The target is a bacterial 4-oxalocrotonate tautomerase domain-containing protein.

Target sequence: MPIVDIELVAGDPEEGRGQLQALVDELGDLFGSEPGGTWVKLRATDPAGYAENQVVAGEYRPTFVNVQRLRLPHRDERRREMAAVAEIVARTLNRRRENVHVLYAPPAEGRIGFGGELA

Starting nanobody, numbered sequentially along the chain: QVQLQESGGGLVQAGGSLRLSCAASGRSIVILISGWFRQAPGKEREFVAAIQWVNGKTKYVDSVKGRFTISRDNSKNTVYLEMNSLKPEDTAVYYCGATSRARIDVYLPSKYDYWGQGTQVTVSS

Computed backbone of the complex, before any changes:
Amino acid sequence: MPIVDIELVAGDPEEGRGQLQALVDELGDLFGSEPGGTWVKLRATDPAGYAENQVVAGEYRPTFVNVQRLRLPHRDERRREMAAVAEIVARTLNRRRENVHVLYAPPAEGRIGFGGELA
Amino acid sequence: QVQLQESGGGLVQAGGSLRLSCAASGRSIVILISGWFRQAPGKEREFVAAIQWVNGKTKYVDSVKGRFTISRDNSKNTVYLEMNSLKPEDTAVYYCGATSRARIDVYLPSKYDYWGQGTQVTVSS
């Protein structure tokens, strides 16, 4: 059960959709999920709705990735996993790795339900 | 580029044990799958074992199941192959391979991007 929310700053609202299945499959293998155990949500944010403080214009195309897991791996494994998520997302979506930013949500154990059943 | 250095090979009597190591060094490329392969003279390089670095999942060729254990140490960037109950047919040069992909056919040498130089394991009868 990792849930991965990916937000692309992109002028094309459909950017990345052609690669979505390959992306979720590789992330699923990264997380060690059984089939159906990793979920990816992909959306584009219009560049007109994106800004950075004290940057007037730019070709910076960030990608924001939020990873929700039941439990977080130990620090060394988490470091490698975070780097791997950034690498896989960057490669699959044709983005620069340094522009892919990964955040882990707090562990969801005891706070997430699946189909109305608390996990 | 990534450099892989195998160590731990040698001569051992049948029934003995060896531990192989494969230390990764070099650039900041993230290794996600490592595998051990072996090649006896006149034979093709064959799959022995693989491990996924993040989730720890492993695969083994049937002939080594229960005798060999692959493991990794994330902090040392090192993968290991513990070989127990060694048999003369385990005699080969052992190679470690690695890739930055999380999803490959682990049995195929062509799917690994980086290789070590190999270390000889000789099991005497």
């Amino acid at each position: 059960m990792p849930i991965v929310d990916i937000e692309l700053v992109a002028g094309d609202p459909e950017e990345g959709r052609g690669q979505l299945q390959a992306l979720v499959d590789e992330l699923g293998d990264l997380f060690g999920s059984e089939p159906g155990g990793t979920w990816v949500k992909l959306r584009a944010t219009d560049p007109a709705g994106y800004a950075e403080n004290q940057v007037v214009a730019g070709e910076y195309r960030p990608t924001f990735v939020n990873v929700q897991r039941l439990r977080l791996p130990h620090r060394d494994e988490r470091r490698r996993e975070m780097a791997a998520v950034a690498e896989i997302v960057a490669r699959t979506l044709n983005r620069r790795r340094e522009n892919v930013h990964v955040l882990y949500a707090p562990p969801a154990e005891g706070r997430i339900g699946f189909g109305g059943e608390l996990a | 580029q990534v450099q892989l250095q195998e160590s731990g090979g040698g001569l051992v009597q049948a029934g003995g044990s060896l531990r192989l190591s494969c230390a990764a060094s070099g650039r900041s490329i993230v290794i996600l799958i490592s595998g051990w392969f072996r090649q006896a003279p006149g034979k093709e390089r064959e799959f022995v074992a693989a491990i996924q670095w993040v989730n720890g999942k492993t695969k083994y060729v049937d002939s080594v199941k229960g005798r060999f254990t692959i493991s990794r140490d994330n902090s040392k960037n090192t993968v290991y192959l513990e070989m127990n109950s060694l048999k003369p047919e385990d005699t080969a040069v052992y190679y470690c391979g690695a890739t930055s992909r999380a999803r490959i056919d682990v049995y195929l040498p062509s799917k690994y991007d980086y290789w070590g130089q190999g270390t000889q394991v000789t099991v005497s009868s």

All structures and binding outcomes here were computed, and none was measured.

## Design 1: CDR2

Q52N/W53E/V54H/K57T changed four binder residues. Q52 had grazed target D29, W53 lay against target R80, V54 touched target L30, R80 and E81, and K57 hydrogen-bonded to the backbone of target G32. The design ranked far worse than the starting sequence, with no reliable binding mode. Losing two hydrophobic side chains may have contributed.

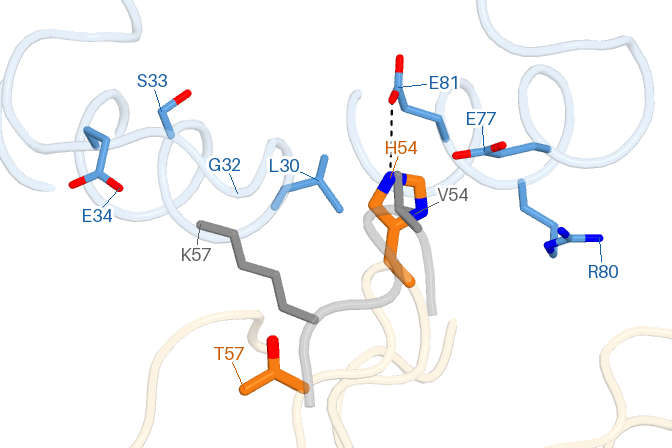
V54H and K57T near target L30, G32, R80 and E81, with old side chains gray, new ones orange and target residues blue. The close-ups each come from a single predicted structure, whose polar contacts are dashed; a bond that most other predictions lack is treated as absent in the text.

## Design 2: CDR1 and CDR2

L32Q/V54I altered two binder residues that touched target L30, with L32 also reaching target A84. The pair was predicted to weaken binding greatly, and the nanobody could not be placed with confidence. Polar glutamine probably suited this nonpolar patch poorly.

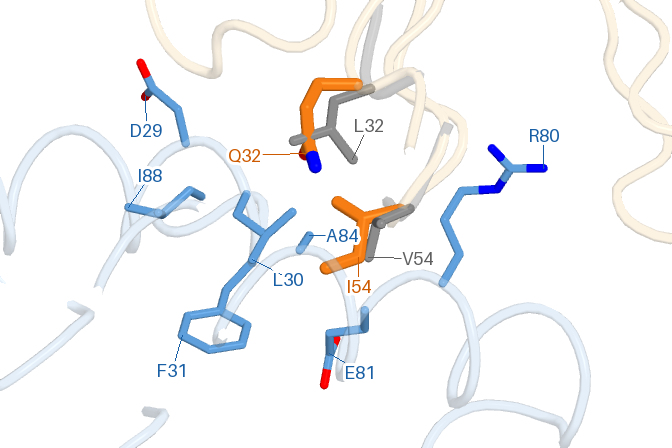
L32Q and V54I overlaid on the parent pose, near target L30, R80 and A84.

## Design 3: All three loops

V30Q/V54D/R101E/R103H replaced V54 along with V30, which touched target A83, and two arginines. R101 lay against the like-charged target R91, while R103 formed a salt bridge with target D29. The design underperformed badly in silico and gave no dependable complex. Lost hydrophobic contacts and a lost salt bridge could have outweighed any relief of repulsion.

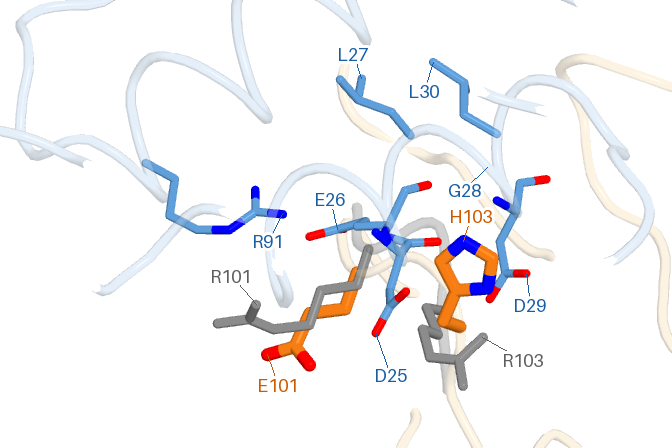
R101E and R103H overlaid on the parent pose, near target D25, E26, D29 and R91.

## Design 4: Tyrosines and amides

I31Y/V54N/R101Y/A102Q again changed V54 and R101, plus I31 and A102, whose backbones hydrogen-bonded to target R80 and E26, respectively. It was computed to be highly unfavorable. Its placement was uncertain, but glutamine may have crowded the spot where A102 met target E26 and L30.

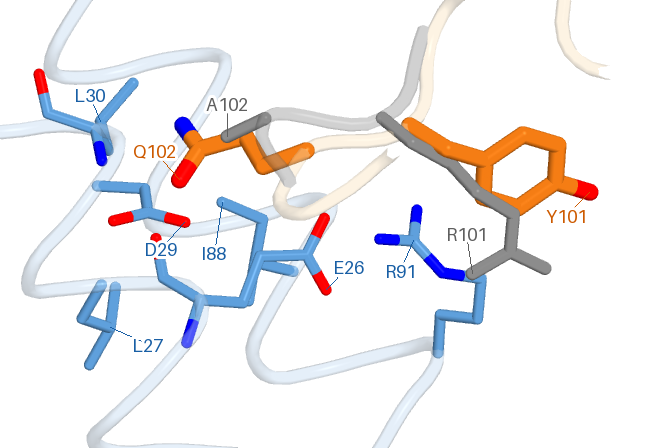
R101Y and A102Q overlaid on the parent pose, near target E26, L30 and R91.

## Design 5: Around target L30

In L32F/N55M/R101Y/A102G, every replaced residue except R101 had contacted target L30, and N55 had hydrogen-bonded to the target backbone at both D29 and L30. The design ranked far worse, without a trustworthy pose. Methionine's inability to donate side-chain hydrogen bonds and phenylalanine's bulk were possible causes.

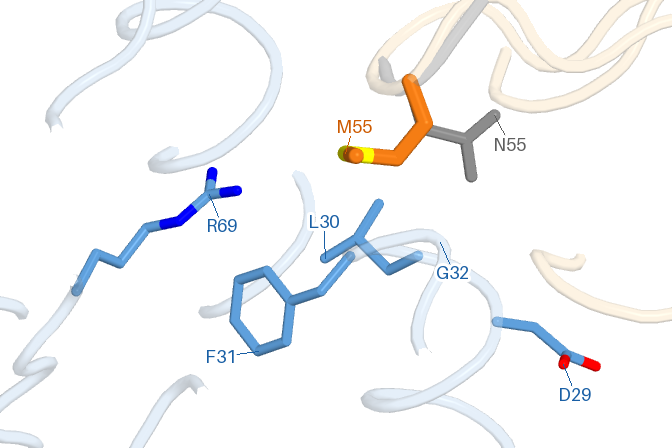
N55M overlaid on the parent pose, near target D29, L30, F31 and G32.

## Design 6: Positions 31 and 54

I31W/V54D changed two binder neighbors of target R80. Predicted binding weakened sharply, and no convincing complex emerged. Aspartate was plausibly a poor match for the target's nonpolar L30 and acidic E81, although the large tryptophan could also have interfered.

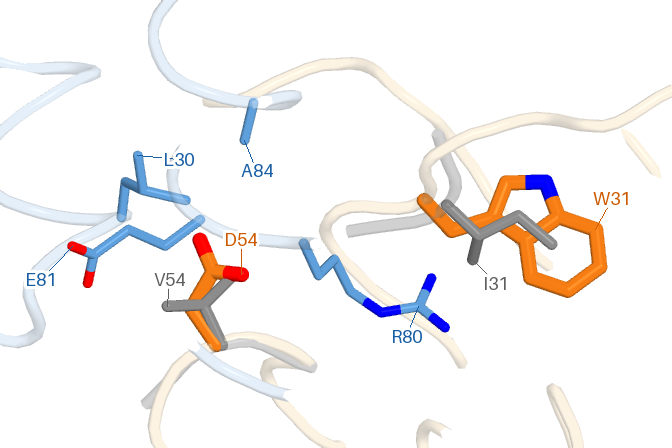
I31W and V54D overlaid on the parent pose, near target L30, R80, E81 and A84.

## Design 7: Aliphatic side chains

V54I/R101L enlarged the valine beside target L30 and removed the positive charge beside target R91. The design ranked worse. I54 kept valine's partners and L101 met target E87, but the nanobody shifted. Despite new backbone hydrogen bonds from CDR3, L32 left target L30 and N55 lost its bond to target D29, which may have cost more.

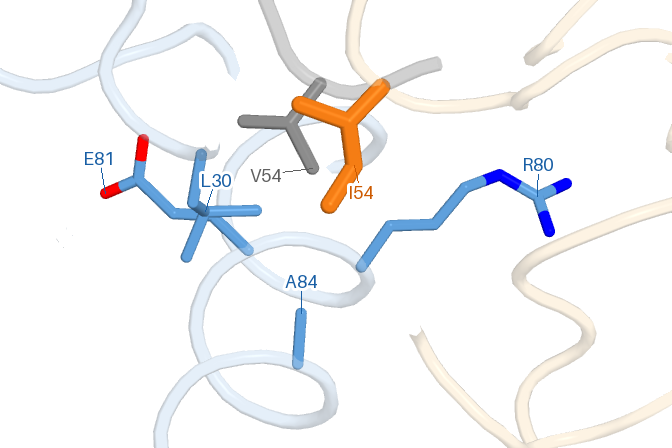
V54I with target L30, R80, E81 and A84.

## Design 8: Positions 28 and 101

S28G/R101E removed a serine that skimmed target R97 and reversed the charge next to target R91. This was predicted to strengthen binding, and it became the parent sequence. G28 had no stable partner, and E101 only brushed target E87. In the shifted pose, K57 traded its hydrogen bond to target G32 for a salt bridge with target D29. Reduced repulsion or a more flexible CDR1 might explain the gain.

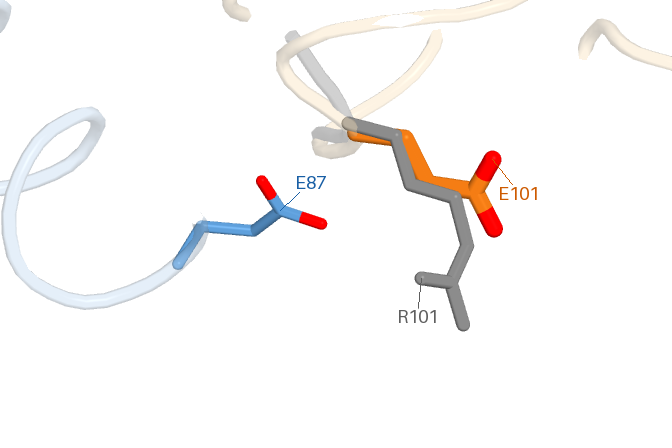
R101E near target E87, with the earlier binder overlaid on the new pose.

## Design 9: Positions 32 and 103

L32A/R103K came next. In the new parent sequence, L32 touched target A83 and A84, and R103 formed a salt bridge with target E26. The design underperformed heavily in silico, leaving its binding mode unresolved. Alanine probably filled too little space, and lysine may not have reproduced arginine's hydrogen bonding.

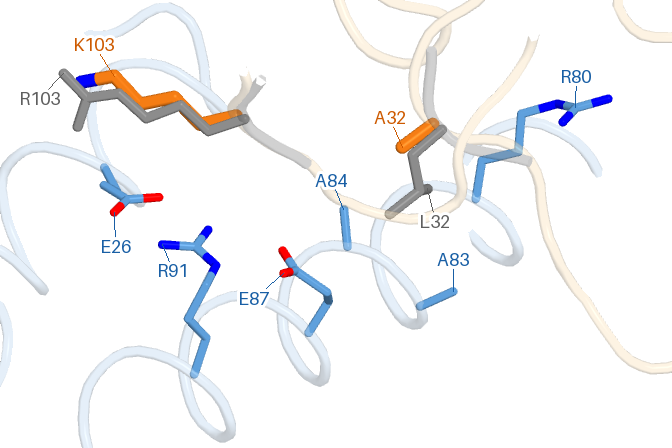
L32A and R103K with target E26, A83 and A84.

## Design 10: Across the loops

L32T/Q52P/S100N/R103F changed the same two residues, plus Q52 and S100, which lightly touched target D29 and E87, respectively. It ranked far worse and yielded no reliable pose. Phenylalanine could not form the salt bridge, and proline may have distorted CDR2.

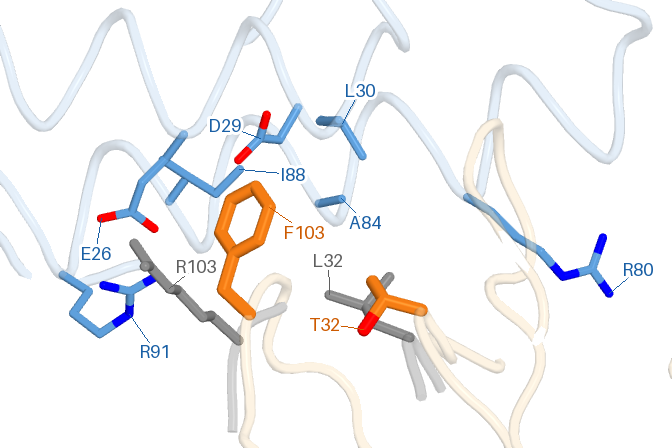
L32T and R103F with target E26, D29, L30 and A84.

## Design 11: Positions 32 and 52

L32I/Q52N moved the branch point of the side chain against target A83 and A84 and shortened the amide near target D29. The pair was computed to be highly favorable and was carried forward. As the nanobody shifted, I32 nestled against target L30, A84 and I88, N52 hydrogen-bonded to the backbone of target D29, and the G28 backbone bonded to target R97. Better hydrophobic fit and new hydrogen bonds likely helped, though neither mutation was tested alone.

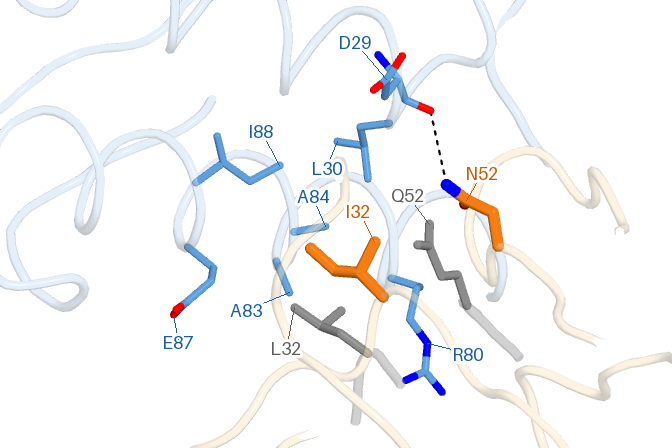
L32I and Q52N with target D29, L30, A84 and I88.

## Design 12: Positions 30 and 103

V30D/R103K replaced a valine now resting on target A83, A84 and E87, and an arginine lying along target D25 and E26 while pairing with target D29. Predicted binding became much weaker, with no dependable placement. Aspartate may have been repelled by target E87, but R103K, shared with design 9, was also suspect.

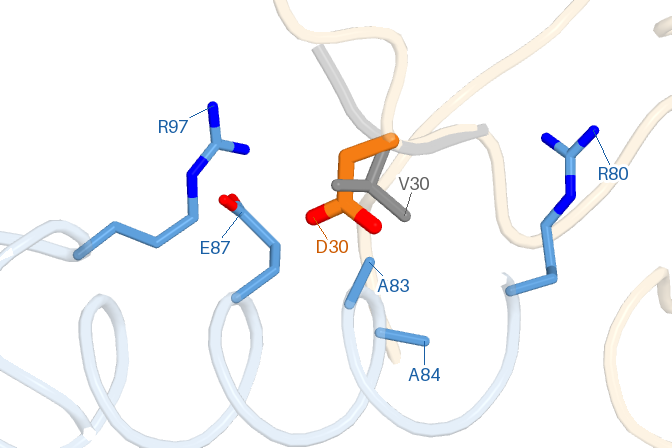
V30D overlaid on the parent pose, near target A83, A84 and E87.

## Design 13: Positions 29, 31, 55 and 101

I29V/I31T/N55S/E101R spanned all three loops. I29 had grazed target R97, and E101 target E26 and R91. The I31 backbone bonded to target R80, and N55 to the backbone of target D29 and L30. The design outperformed the parent sequence in silico and replaced it.

T31 added a hydrogen bond to target R80, N52 gained one to the backbone of target L30, and K57 formed a salt bridge with target E34. These gains may have offset the hydrogen bonds lost at S55 and the return of R101 beside target R91.

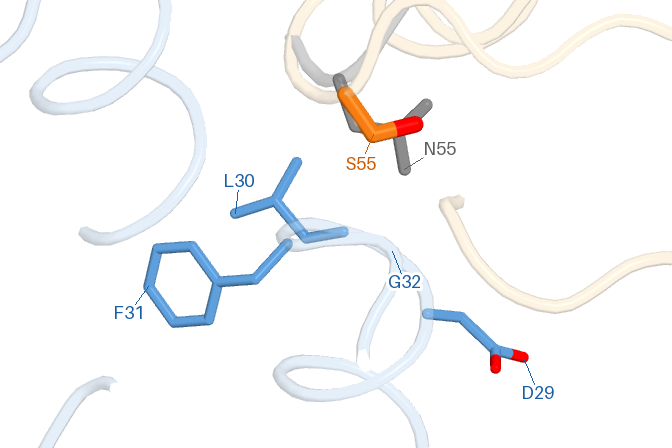
N55S with target D29, L30, F31 and G32.

## Design 14: Positions 54 and 100

V54L/S100G changed the valine against target L30, R80 and E81, and a serine that touched target E87 and bonded through its backbone to target R91. It ranked far worse. L54 retained the same partners, but G100 made no lasting contact, I32 lost target I88, and N52 lost its bond to target D29. Extra bulk or a looser CDR3 could have disturbed the fit.

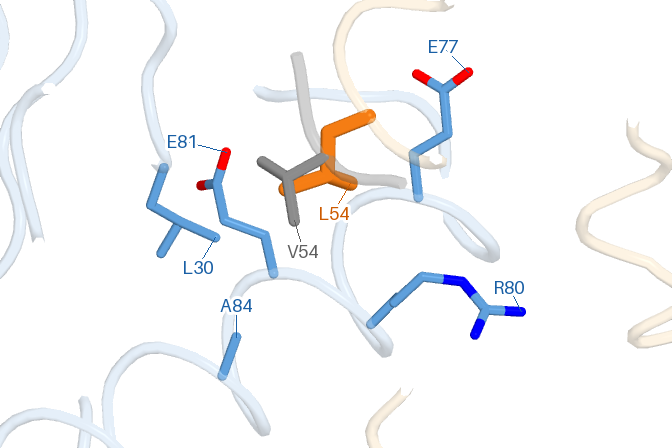
V54L with target L30, R80 and E81.

## Design 15: Positions 29 and 53

V29P/W53F replaced a valine just reaching target R97 and the tryptophan against target R80. It was computed to be very unfavorable. F53 still met target R80 and P29 skimmed target E87, but G28 lost its bond to target R97, and V30 and S100 lost their packing against target E87. Proline may have reshaped CDR1, though the smaller aromatic ring could also have mattered.

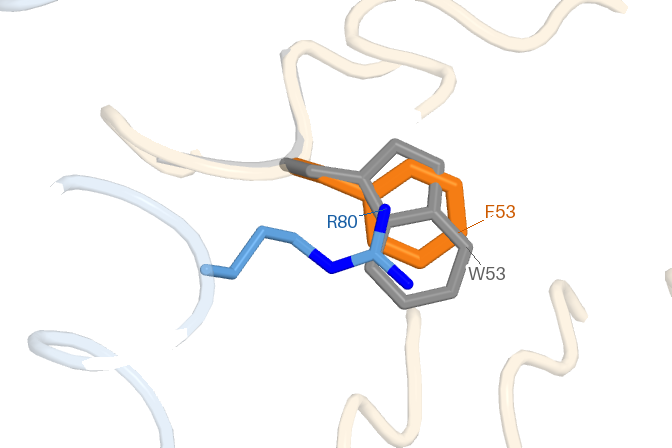
W53F with target R80.

## What the predictions favor

Design 13 was the best overall and ranked far better than the start. Its net mutations were S28G/I29V/I31T/L32I/Q52N/N55S.

Final sequence: QVQLQESGGGLVQAGGSLRLSCAASGRGVVTIISGWFRQAPGKEREFVAAINWVSGKTKYVDSVKGRFTISRDNSKNTVYLEMNSLKPEDTAVYYCGATSRARIDVYLPSKYDYWGQGTQVTVSS

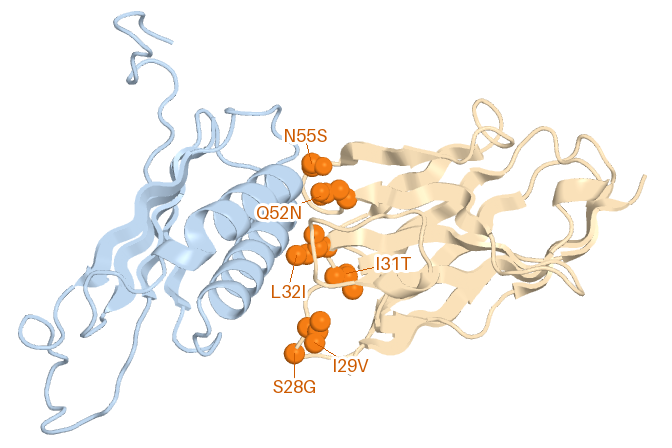
The final complex, with the target pale blue, the binder pale orange and side chains that differ from the start as orange spheres.

The predictions favored compact hydrophobic side chains against the target's helical surface around L30, A83, A84 and I88, supplied by binder V30, I32 and V54. Around them, binder T31 and framework N74 and N77 hydrogen-bonded to target R80, with aromatic W53 alongside. The short amide of binder N52 engaged the target backbone, while positive K57 and R103 paired with target E34 and D29. Small binder residues G28, S100 and A102 added backbone hydrogen bonds. Binder position 101 showed no clear charge preference, since designs improved with a change in either direction.

Designs ranked worse whenever they replaced binder V54, S100, A102, W53 or R103, made position 30 polar, introduced a loop proline, or put glutamine, phenylalanine, alanine or threonine at position 32. Those mutations always came with others, so individual blame remained uncertain. Overall, the predictions favored preserving the close hydrophobic fit and refining the hydrogen bonds around it.